Mutating a minibinder against a DUF6306 domain-containing protein

Our target is a DUF6306 domain-containing protein from an unclassified Sphingomonas.

Here is the target sequence: MSARDDLLASLNELLEAERAGARVALDALKDAVSTKAEHLLRDVRADESRWCAMLSHHIARLGGQPSRQTGAFHGKAMAIADPIARLAFLNRGQAWVVRRLEALMPGVADDDALRGDLQAMWDSHRVNIGRTEDFLTTLKQPADQSK

And here is the minibinder we start from, our first baseline: MSEEKRERRRRILEQFRRVLAPFEAIFLLYVLSEEEDGEVSKILQKLIDILYEDDSDLRKVADVLEKIFKKEEEEE

Every structure we discuss is a computational prediction, and every outcome is calculated at that modelled interface rather than measured.

1. We begin with F23Y and V31Y, which together reduce predicted affinity for the target. Both sit on the binder's second helix, where Phe23 rests against target Ala46, Ser49 and Arg50, and Val31 against target Arg23 and Leu26. This candidate cannot be placed reliably on the target, so we cannot tell from it which tyrosine is responsible. We keep the baseline.

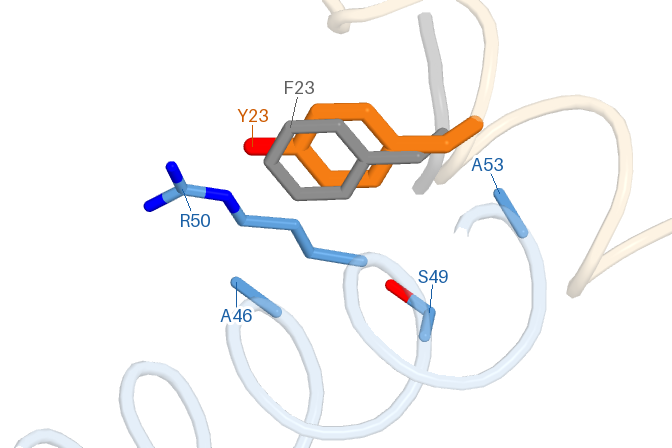
F23Y is shown with the old side chain in gray, the new one in orange, and target Ala46, Ser49, Arg50 and Ala53 in blue. Dashes in these pictures mark polar contacts in a single prediction; the discussion ignores those that don't recur across predictions.

2. Compared with the baseline, the binder carrying F23W and Y30W shows about the same predicted affinity. Binder Tyr30, also on helix 2, lies against target Arg19 and Arg68 and hydrogen bonds to Thr70 and the Arg68 backbone. Tryptophan keeps both positions aromatic, but without a dependable model of the complex we cannot say what the larger rings touch. Neither mutation is kept.

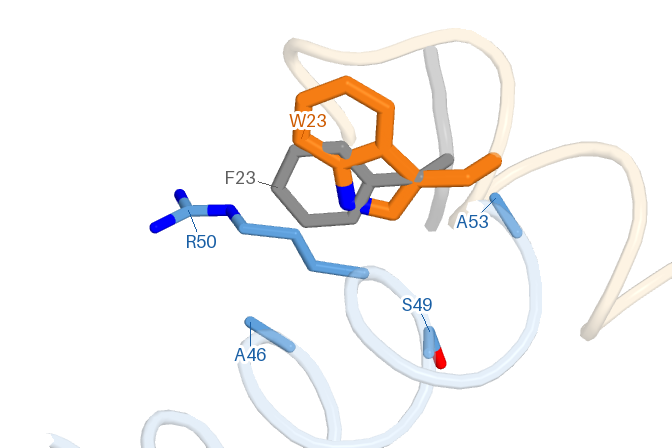
F23W appears beside target Ala46, Ser49, Arg50 and Ala53.

3. We expect E24H with Y30Q to make binding weaker. In the baseline, Glu24 on helix 2 contacts target Ala46. The pair removes a negative charge near an arginine-rich surface, along with the ring that meets target Arg19. Either loss could matter, but the candidate's position is uncertain, and we leave both mutations behind.

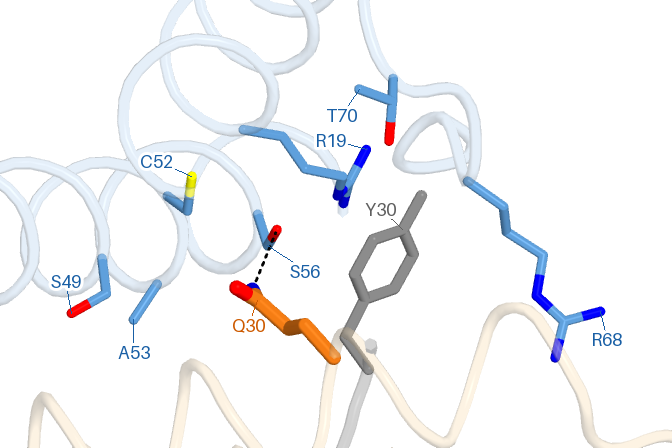
Y30Q is drawn with nearby target residues, including Arg19, Arg68 and Thr70.

4. For E24R with F27L, the predicted change in binding is a decrease. Binder Phe27, on helix 2, nestles among target Ala22, Arg23, Leu26, Arg45 and Ser49. Leucine may fill that space less well, and the new arginine may be repelled by the target's own. No clear binding arrangement emerges to settle the question, and the baseline stands.

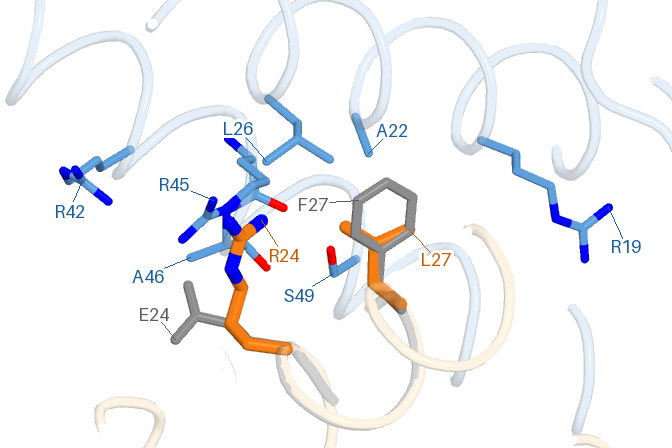
F27L and E24R are laid onto the earlier design's pose, near target Ala22, Leu26, Arg45, Ala46 and Ser49.

5. Predicted affinity for the candidate with E24G and F27I goes down. Glycine removes the side chain that meets target Ala46 and tends to loosen a helix, while isoleucine replaces a flat ring with a shorter, branched group. Both are plausible causes, though we have no trustworthy new contacts to inspect. We keep neither.

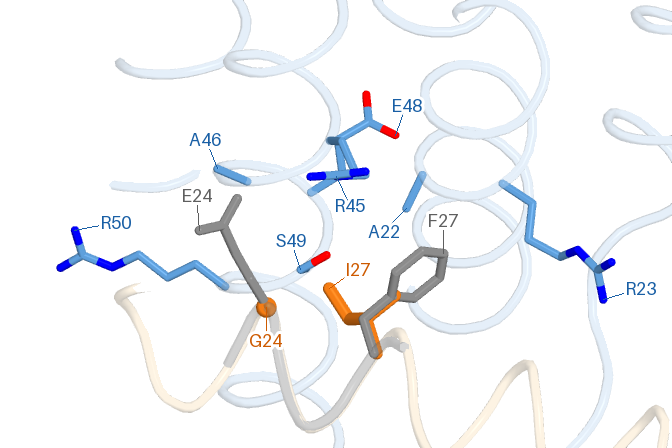
F27I and E24G are superimposed on the earlier design's pose, with target Ala22, Arg23, Arg45, Ala46 and Ser49.

6. The F23Y mutation on its own greatly enhances predicted affinity. Binder Tyr23 still lies against target Ser49 and Arg50, but no longer against Ala46. Elsewhere, binder Tyr30 gains a hydrogen bond to the backbone of target Thr70, the backbone of binder Gln45 gains one to target Arg68, and binder Tyr52 meets target Ser56, while binder Phe27 loses target Leu26. The added hydroxyl has no evident hydrogen-bond partner on the target, so the benefit may come from a small reseating of the binder. This becomes our baseline, and it points to V31Y as the likely liability in the first candidate.

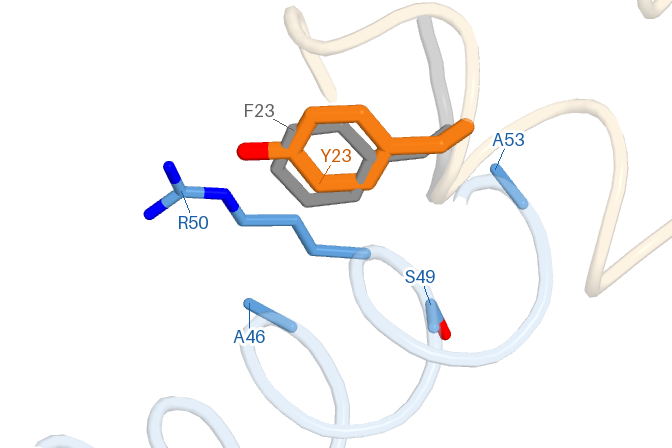
F23Y is seen with target Ala46, Ser49, Arg50 and Ala53.

7. Against this new baseline, the binder carrying Q15E and E72L shows a gain in predicted affinity. In the baseline, Gln15 on helix 1 hydrogen bonds to target Arg42. Glu15 forms salt bridges with target Arg42 and Arg45, and also leans on Leu26, Leu29 and Arg45. Binder Arg18 now touches target Arg42, and binder Phe27 recovers target Leu26. In exchange, binder Glu24 and Glu34 lose salt bridges to target Arg45 and Arg23 respectively, and binder Tyr30 loses its bond to the target's Thr70 backbone. Position 72, on helix 4, has no lasting target contact either way, so charge pairing at 15 is the likelier explanation, although this pair does not isolate it. Both mutations go forward.

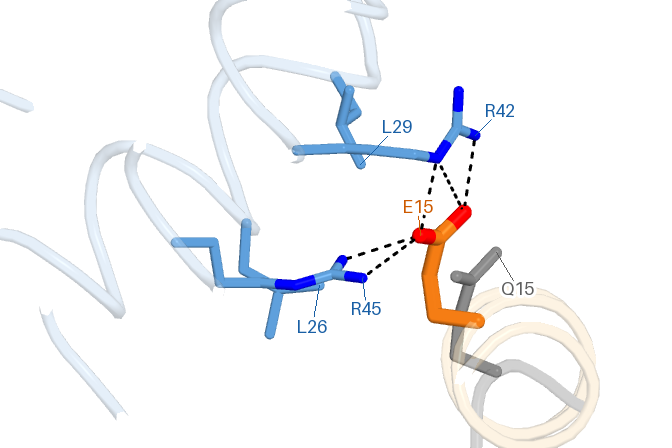
Q15E is shown among target Leu26, Leu29, Arg42 and Arg45.

8. There is reason to expect that E15R with Y23E makes binding much weaker. The first mutation puts a positive charge where the binder pairs with target Arg42 and Arg45. The second removes the ring lying against target Ser49 and Arg50. The prediction settles on no convincing complex, so we cannot divide the blame, and the baseline stays.

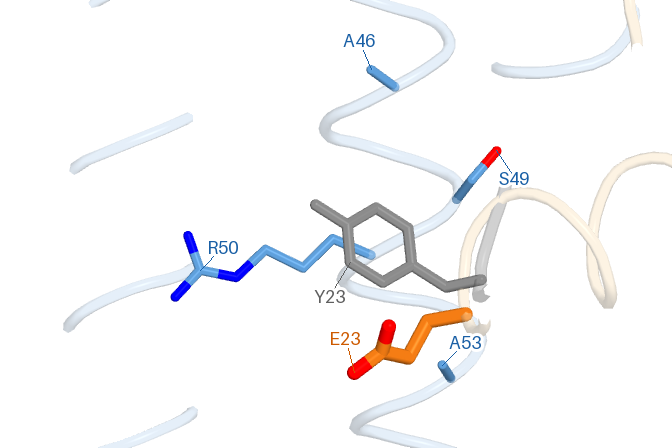
Y23E is laid onto the earlier design's pose, beside target Ala46, Ser49, Arg50 and Ala53.

9. The computed effect of E15F with E24I is a large decrease in binding. Both of these binder glutamates become hydrophobic. Phenylalanine might in principle suit target Leu26 and Leu29, but it cannot replace the salt bridges to Arg42 and Arg45. That is only chemical reasoning, because the candidate's placement is unresolved. We discard the pair.

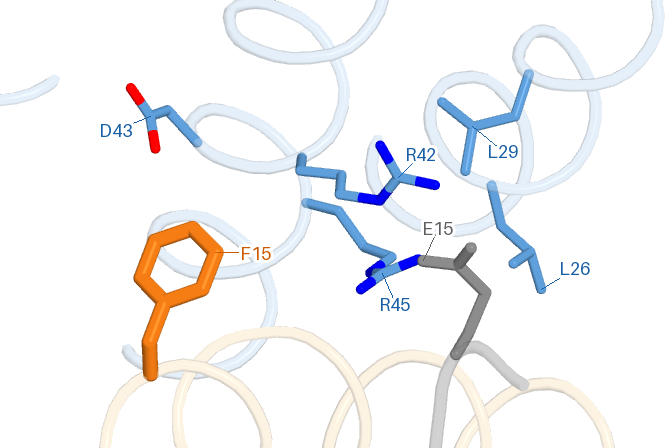
E15F is overlaid on the earlier design's pose, with target Leu26, Leu29, Arg42, Asp43 and Arg45.

10. With R18W and F27Y, predicted affinity drops sharply. Binder Arg18, on helix 1, touches target Arg42 despite their like charges, so tryptophan could remove some repulsion at the price of extra bulk. Meanwhile, tyrosine adds a hydroxyl to the closely surrounded ring at binder position 27. We get no reliable geometry to separate these effects, and keep neither mutation.

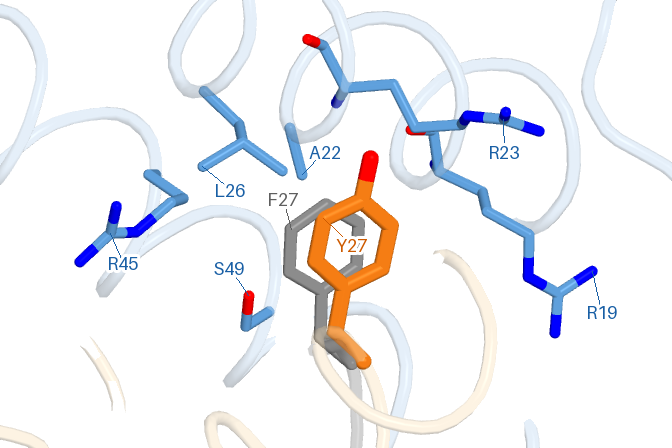
F27Y is placed on the earlier design's pose, among target Arg19, Ala22, Arg23, Leu26, Arg45 and Ser49.

11. The F27Y mutation alone greatly reduces predicted affinity. Binder Phe27 fits among target Ala22, Arg23, Leu26, Arg45 and Ser49, whereas the tyrosine candidate finds no well-defined position. Presumably the pocket has no room for the hydroxyl, or buries it without a partner. Notice that the same chemical change is strongly favored at position 23: the surroundings decide. Phe27 stays.

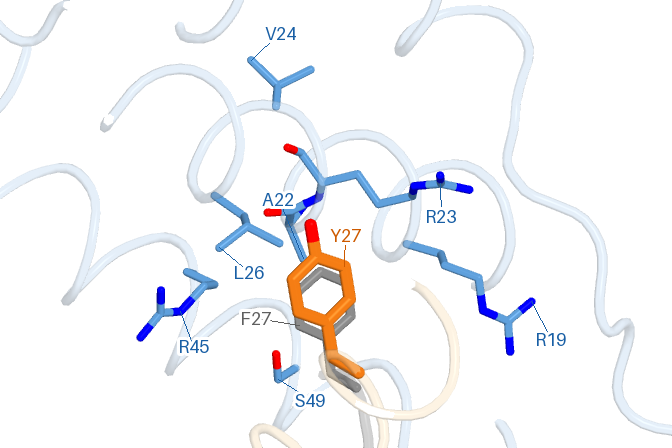
F27Y is laid onto the earlier design's pose, with target residues including Ala22, Arg23, Val24, Leu26 and Ser49.

12. Relative to the baseline, the binder carrying M1S and Y52A shows a gain in predicted affinity. The binder's first residue makes no persistent target contact before or after. Tyr52, on helix 3, only grazes target Ser56, and alanine gives up even that. The contacts do not explain this improvement. Both mutations join the baseline.

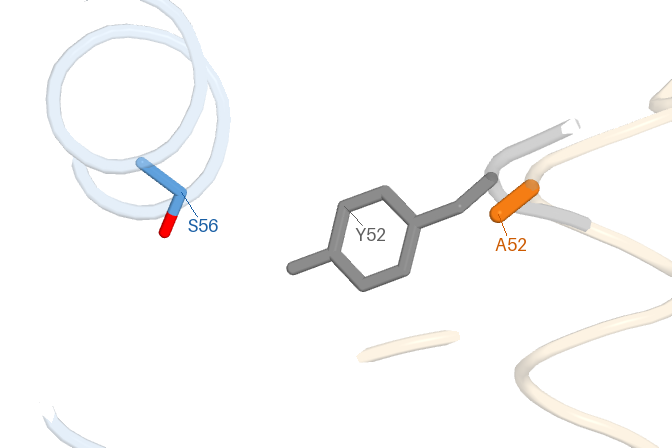
Y52A is shown with target Ser56.

13. We expect R11L with Y30W to weaken binding. On helix 1, Arg11 just brushes target Lys30, while Leu11 settles against target Leu26. Binder Trp30 keeps contact with target Arg19 but loses tyrosine's hydrogen bonds to Thr70 and the Arg68 backbone. Binder Phe27 also loses target Leu26, and binder Arg8 approaches the like charge of target Arg23. The missing hydrogen bonds may contribute, but Y30W is also part of the roughly neutral second candidate, so its cost may depend on context. The baseline holds.

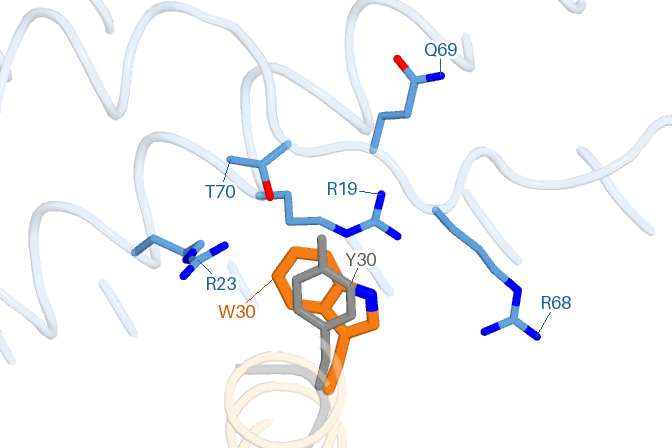
Y30W appears with target Arg19, Arg23, Arg68, Gln69 and Thr70.

14. For E15R alone, the predicted change in binding is a large decrease. Binder Glu15 touches target Leu29 and bridges to Arg42 and Arg45, whereas Arg15 merely rests on target Leu26. Binder Arg18 also parts from target Arg42. A salt bridge from binder Glu24 to target Arg45 and contact between binder Tyr30 and target Arg68 return, but evidently do not compensate. This single mutation supports the idea that position 15 needs a negative charge, and we retain glutamate.

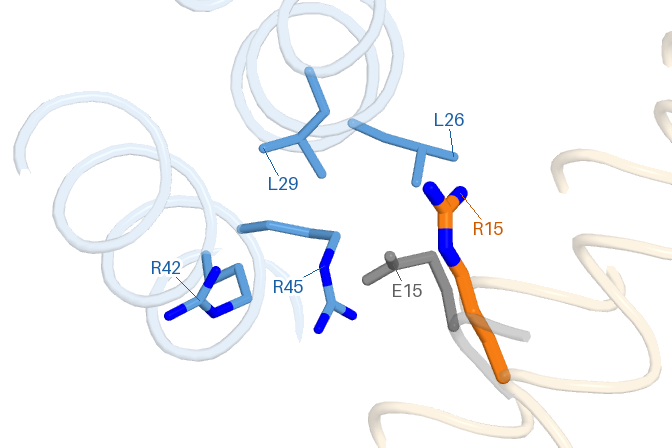
E15R is drawn beside target Leu26, Leu29, Arg42 and Arg45.

15. Predicted affinity for the A62G candidate stays about the same. This position is on the binder's fourth helix, and neither alanine nor glycine steadily engages the target. Glycine can destabilize a helix, but no such cost is apparent in this comparison. We stay with alanine.

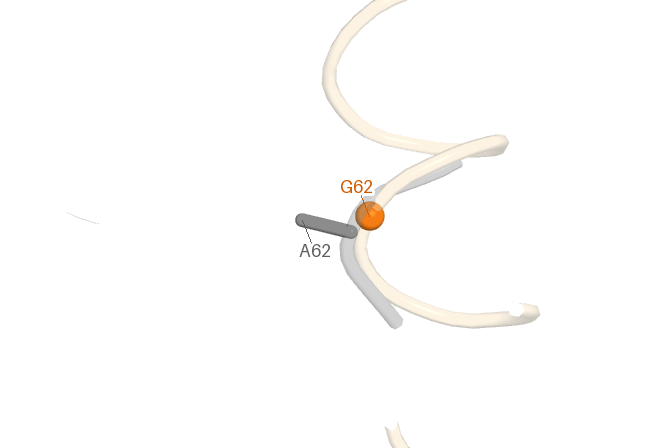
A62G is shown, with no target residue close enough to draw.

16. The F69I mutation is essentially neutral for predicted affinity. We are again on helix 4, with no sustained target contact before or after, which probably explains why losing this ring matters so little. The baseline is unchanged.

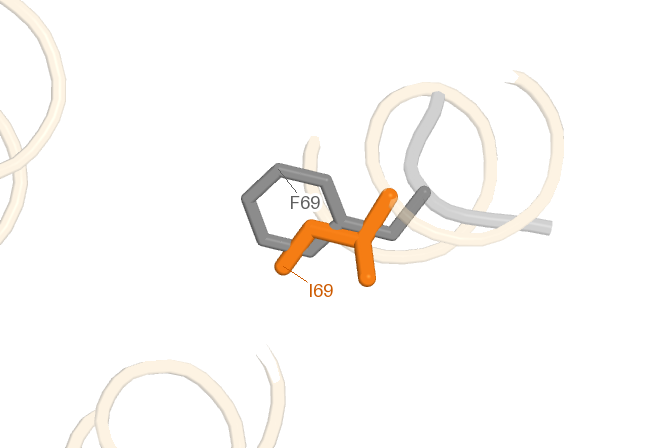
F69I appears without target residues, since none lies near enough.

17. Compared with the baseline, the binder carrying R11Y and F27W shows a large loss of predicted affinity. Binder Tyr11 trades arginine's faint touch on target Lys30 for packing against Leu26 and Leu29 and a hydrogen bond to the Leu26 backbone. Binder Trp27 keeps the same neighbors as phenylalanine. Elsewhere, binder Glu15 loses target Leu29, binder Arg8 nears target Arg23, and binder Glu24 bridges to target Arg45. These contacts hardly explain so large a loss. Perhaps tryptophan strains the pocket, or Tyr11 crowds Glu15. We adopt neither mutation.

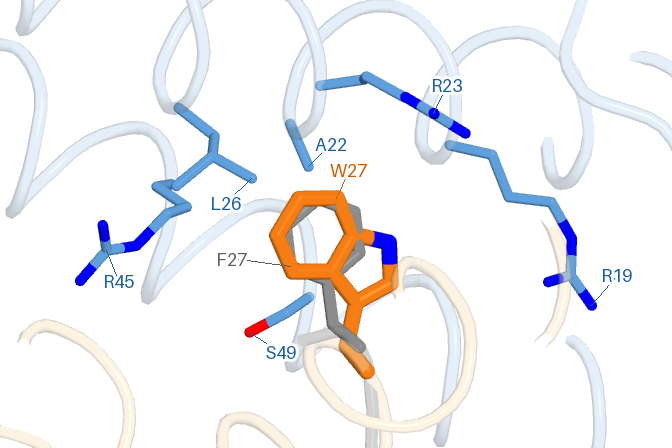
F27W is seen among target Arg19, Ala22, Arg23, Leu26, Arg45 and Ser49.

18. There is reason to expect that Y23E with L28V makes binding far weaker. Leu28, on helix 2, meets target Leu26, which the shorter valine may not reach. Glutamate at binder position 23 could in principle pair with target Arg50, but it sacrifices the ring. Both candidates containing Y23E fare very poorly, although neither isolates it or yields a credible bound structure. We keep the baseline.

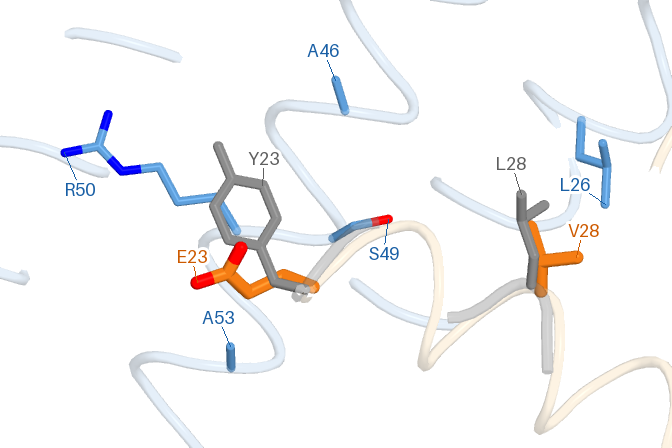
Y23E and L28V are laid onto the earlier design's pose, with target Leu26, Ala46, Ser49, Arg50 and Ala53.

19. For K46R, the computed change in binding is essentially none. This swaps one positive side chain for another on the binder's third helix, and neither holds a stable contact with the target. Lysine stays.

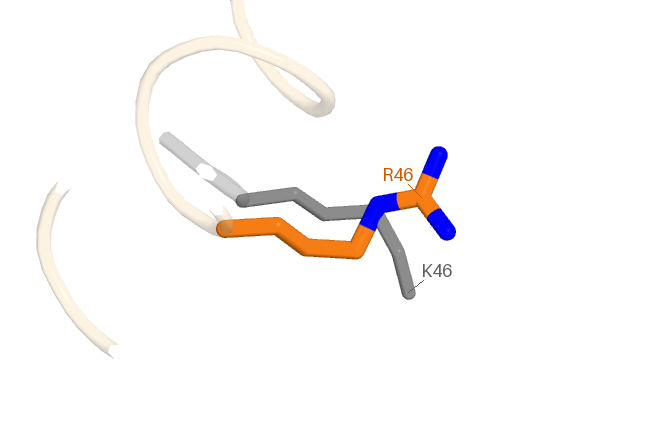
K46R is shown, with no target residue near enough to include.

The best design overall is therefore candidate 12, which carries M1S, Q15E, F23Y, Y52A and E72L. It is predicted to bind far better than the starting design, and its interface is modelled with confidence.

Here is its sequence: SSEEKRERRRRILEEFRRVLAPYEAIFLLYVLSEEEDGEVSKILQKLIDILAEDDSDLRKVADVLEKIFKKLEEEE

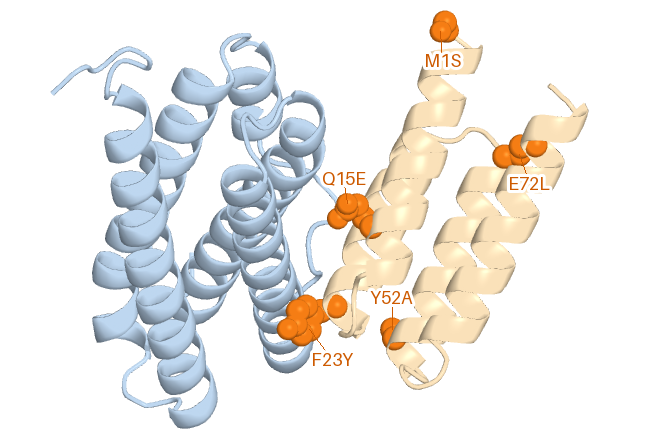
The whole final complex is shown with the target in pale blue, the binder in pale orange, and side chains that differ from the start as orange spheres.

So what does this target want from a binder? The predictions favor a helix that lays aromatic rings along its arginine-rich surface. On the binder, that means tyrosine at 23 against target Ser49 and Arg50, and phenylalanine at 27 in the pocket around target Ala22 and Leu26. Tyrosine at 30 meets target Arg19 and hydrogen bonds to the loop at Arg68 and Thr70. Binder Glu24, Leu28 and Val31 complete this face, against target Ala46, Leu26 and Arg23.

From helix 1, the predictions favor complementary charge, above all glutamate at 15 paired with target Arg42 and Arg45. In the final model, binder Arg8 also forms a salt bridge with target Asp27. The single mutations at binder positions 46, 62 and 69, which do not engage the target, make little difference.

The clearest things to avoid are arginine at 15 and tyrosine at 27, each sharply disfavored on its own. With less certainty, because the evidence comes from paired mutations, the predictions also argue against a bulky ring at 31, glutamate at 23, replacing Glu24, and putting anything smaller or larger than phenylalanine at 27.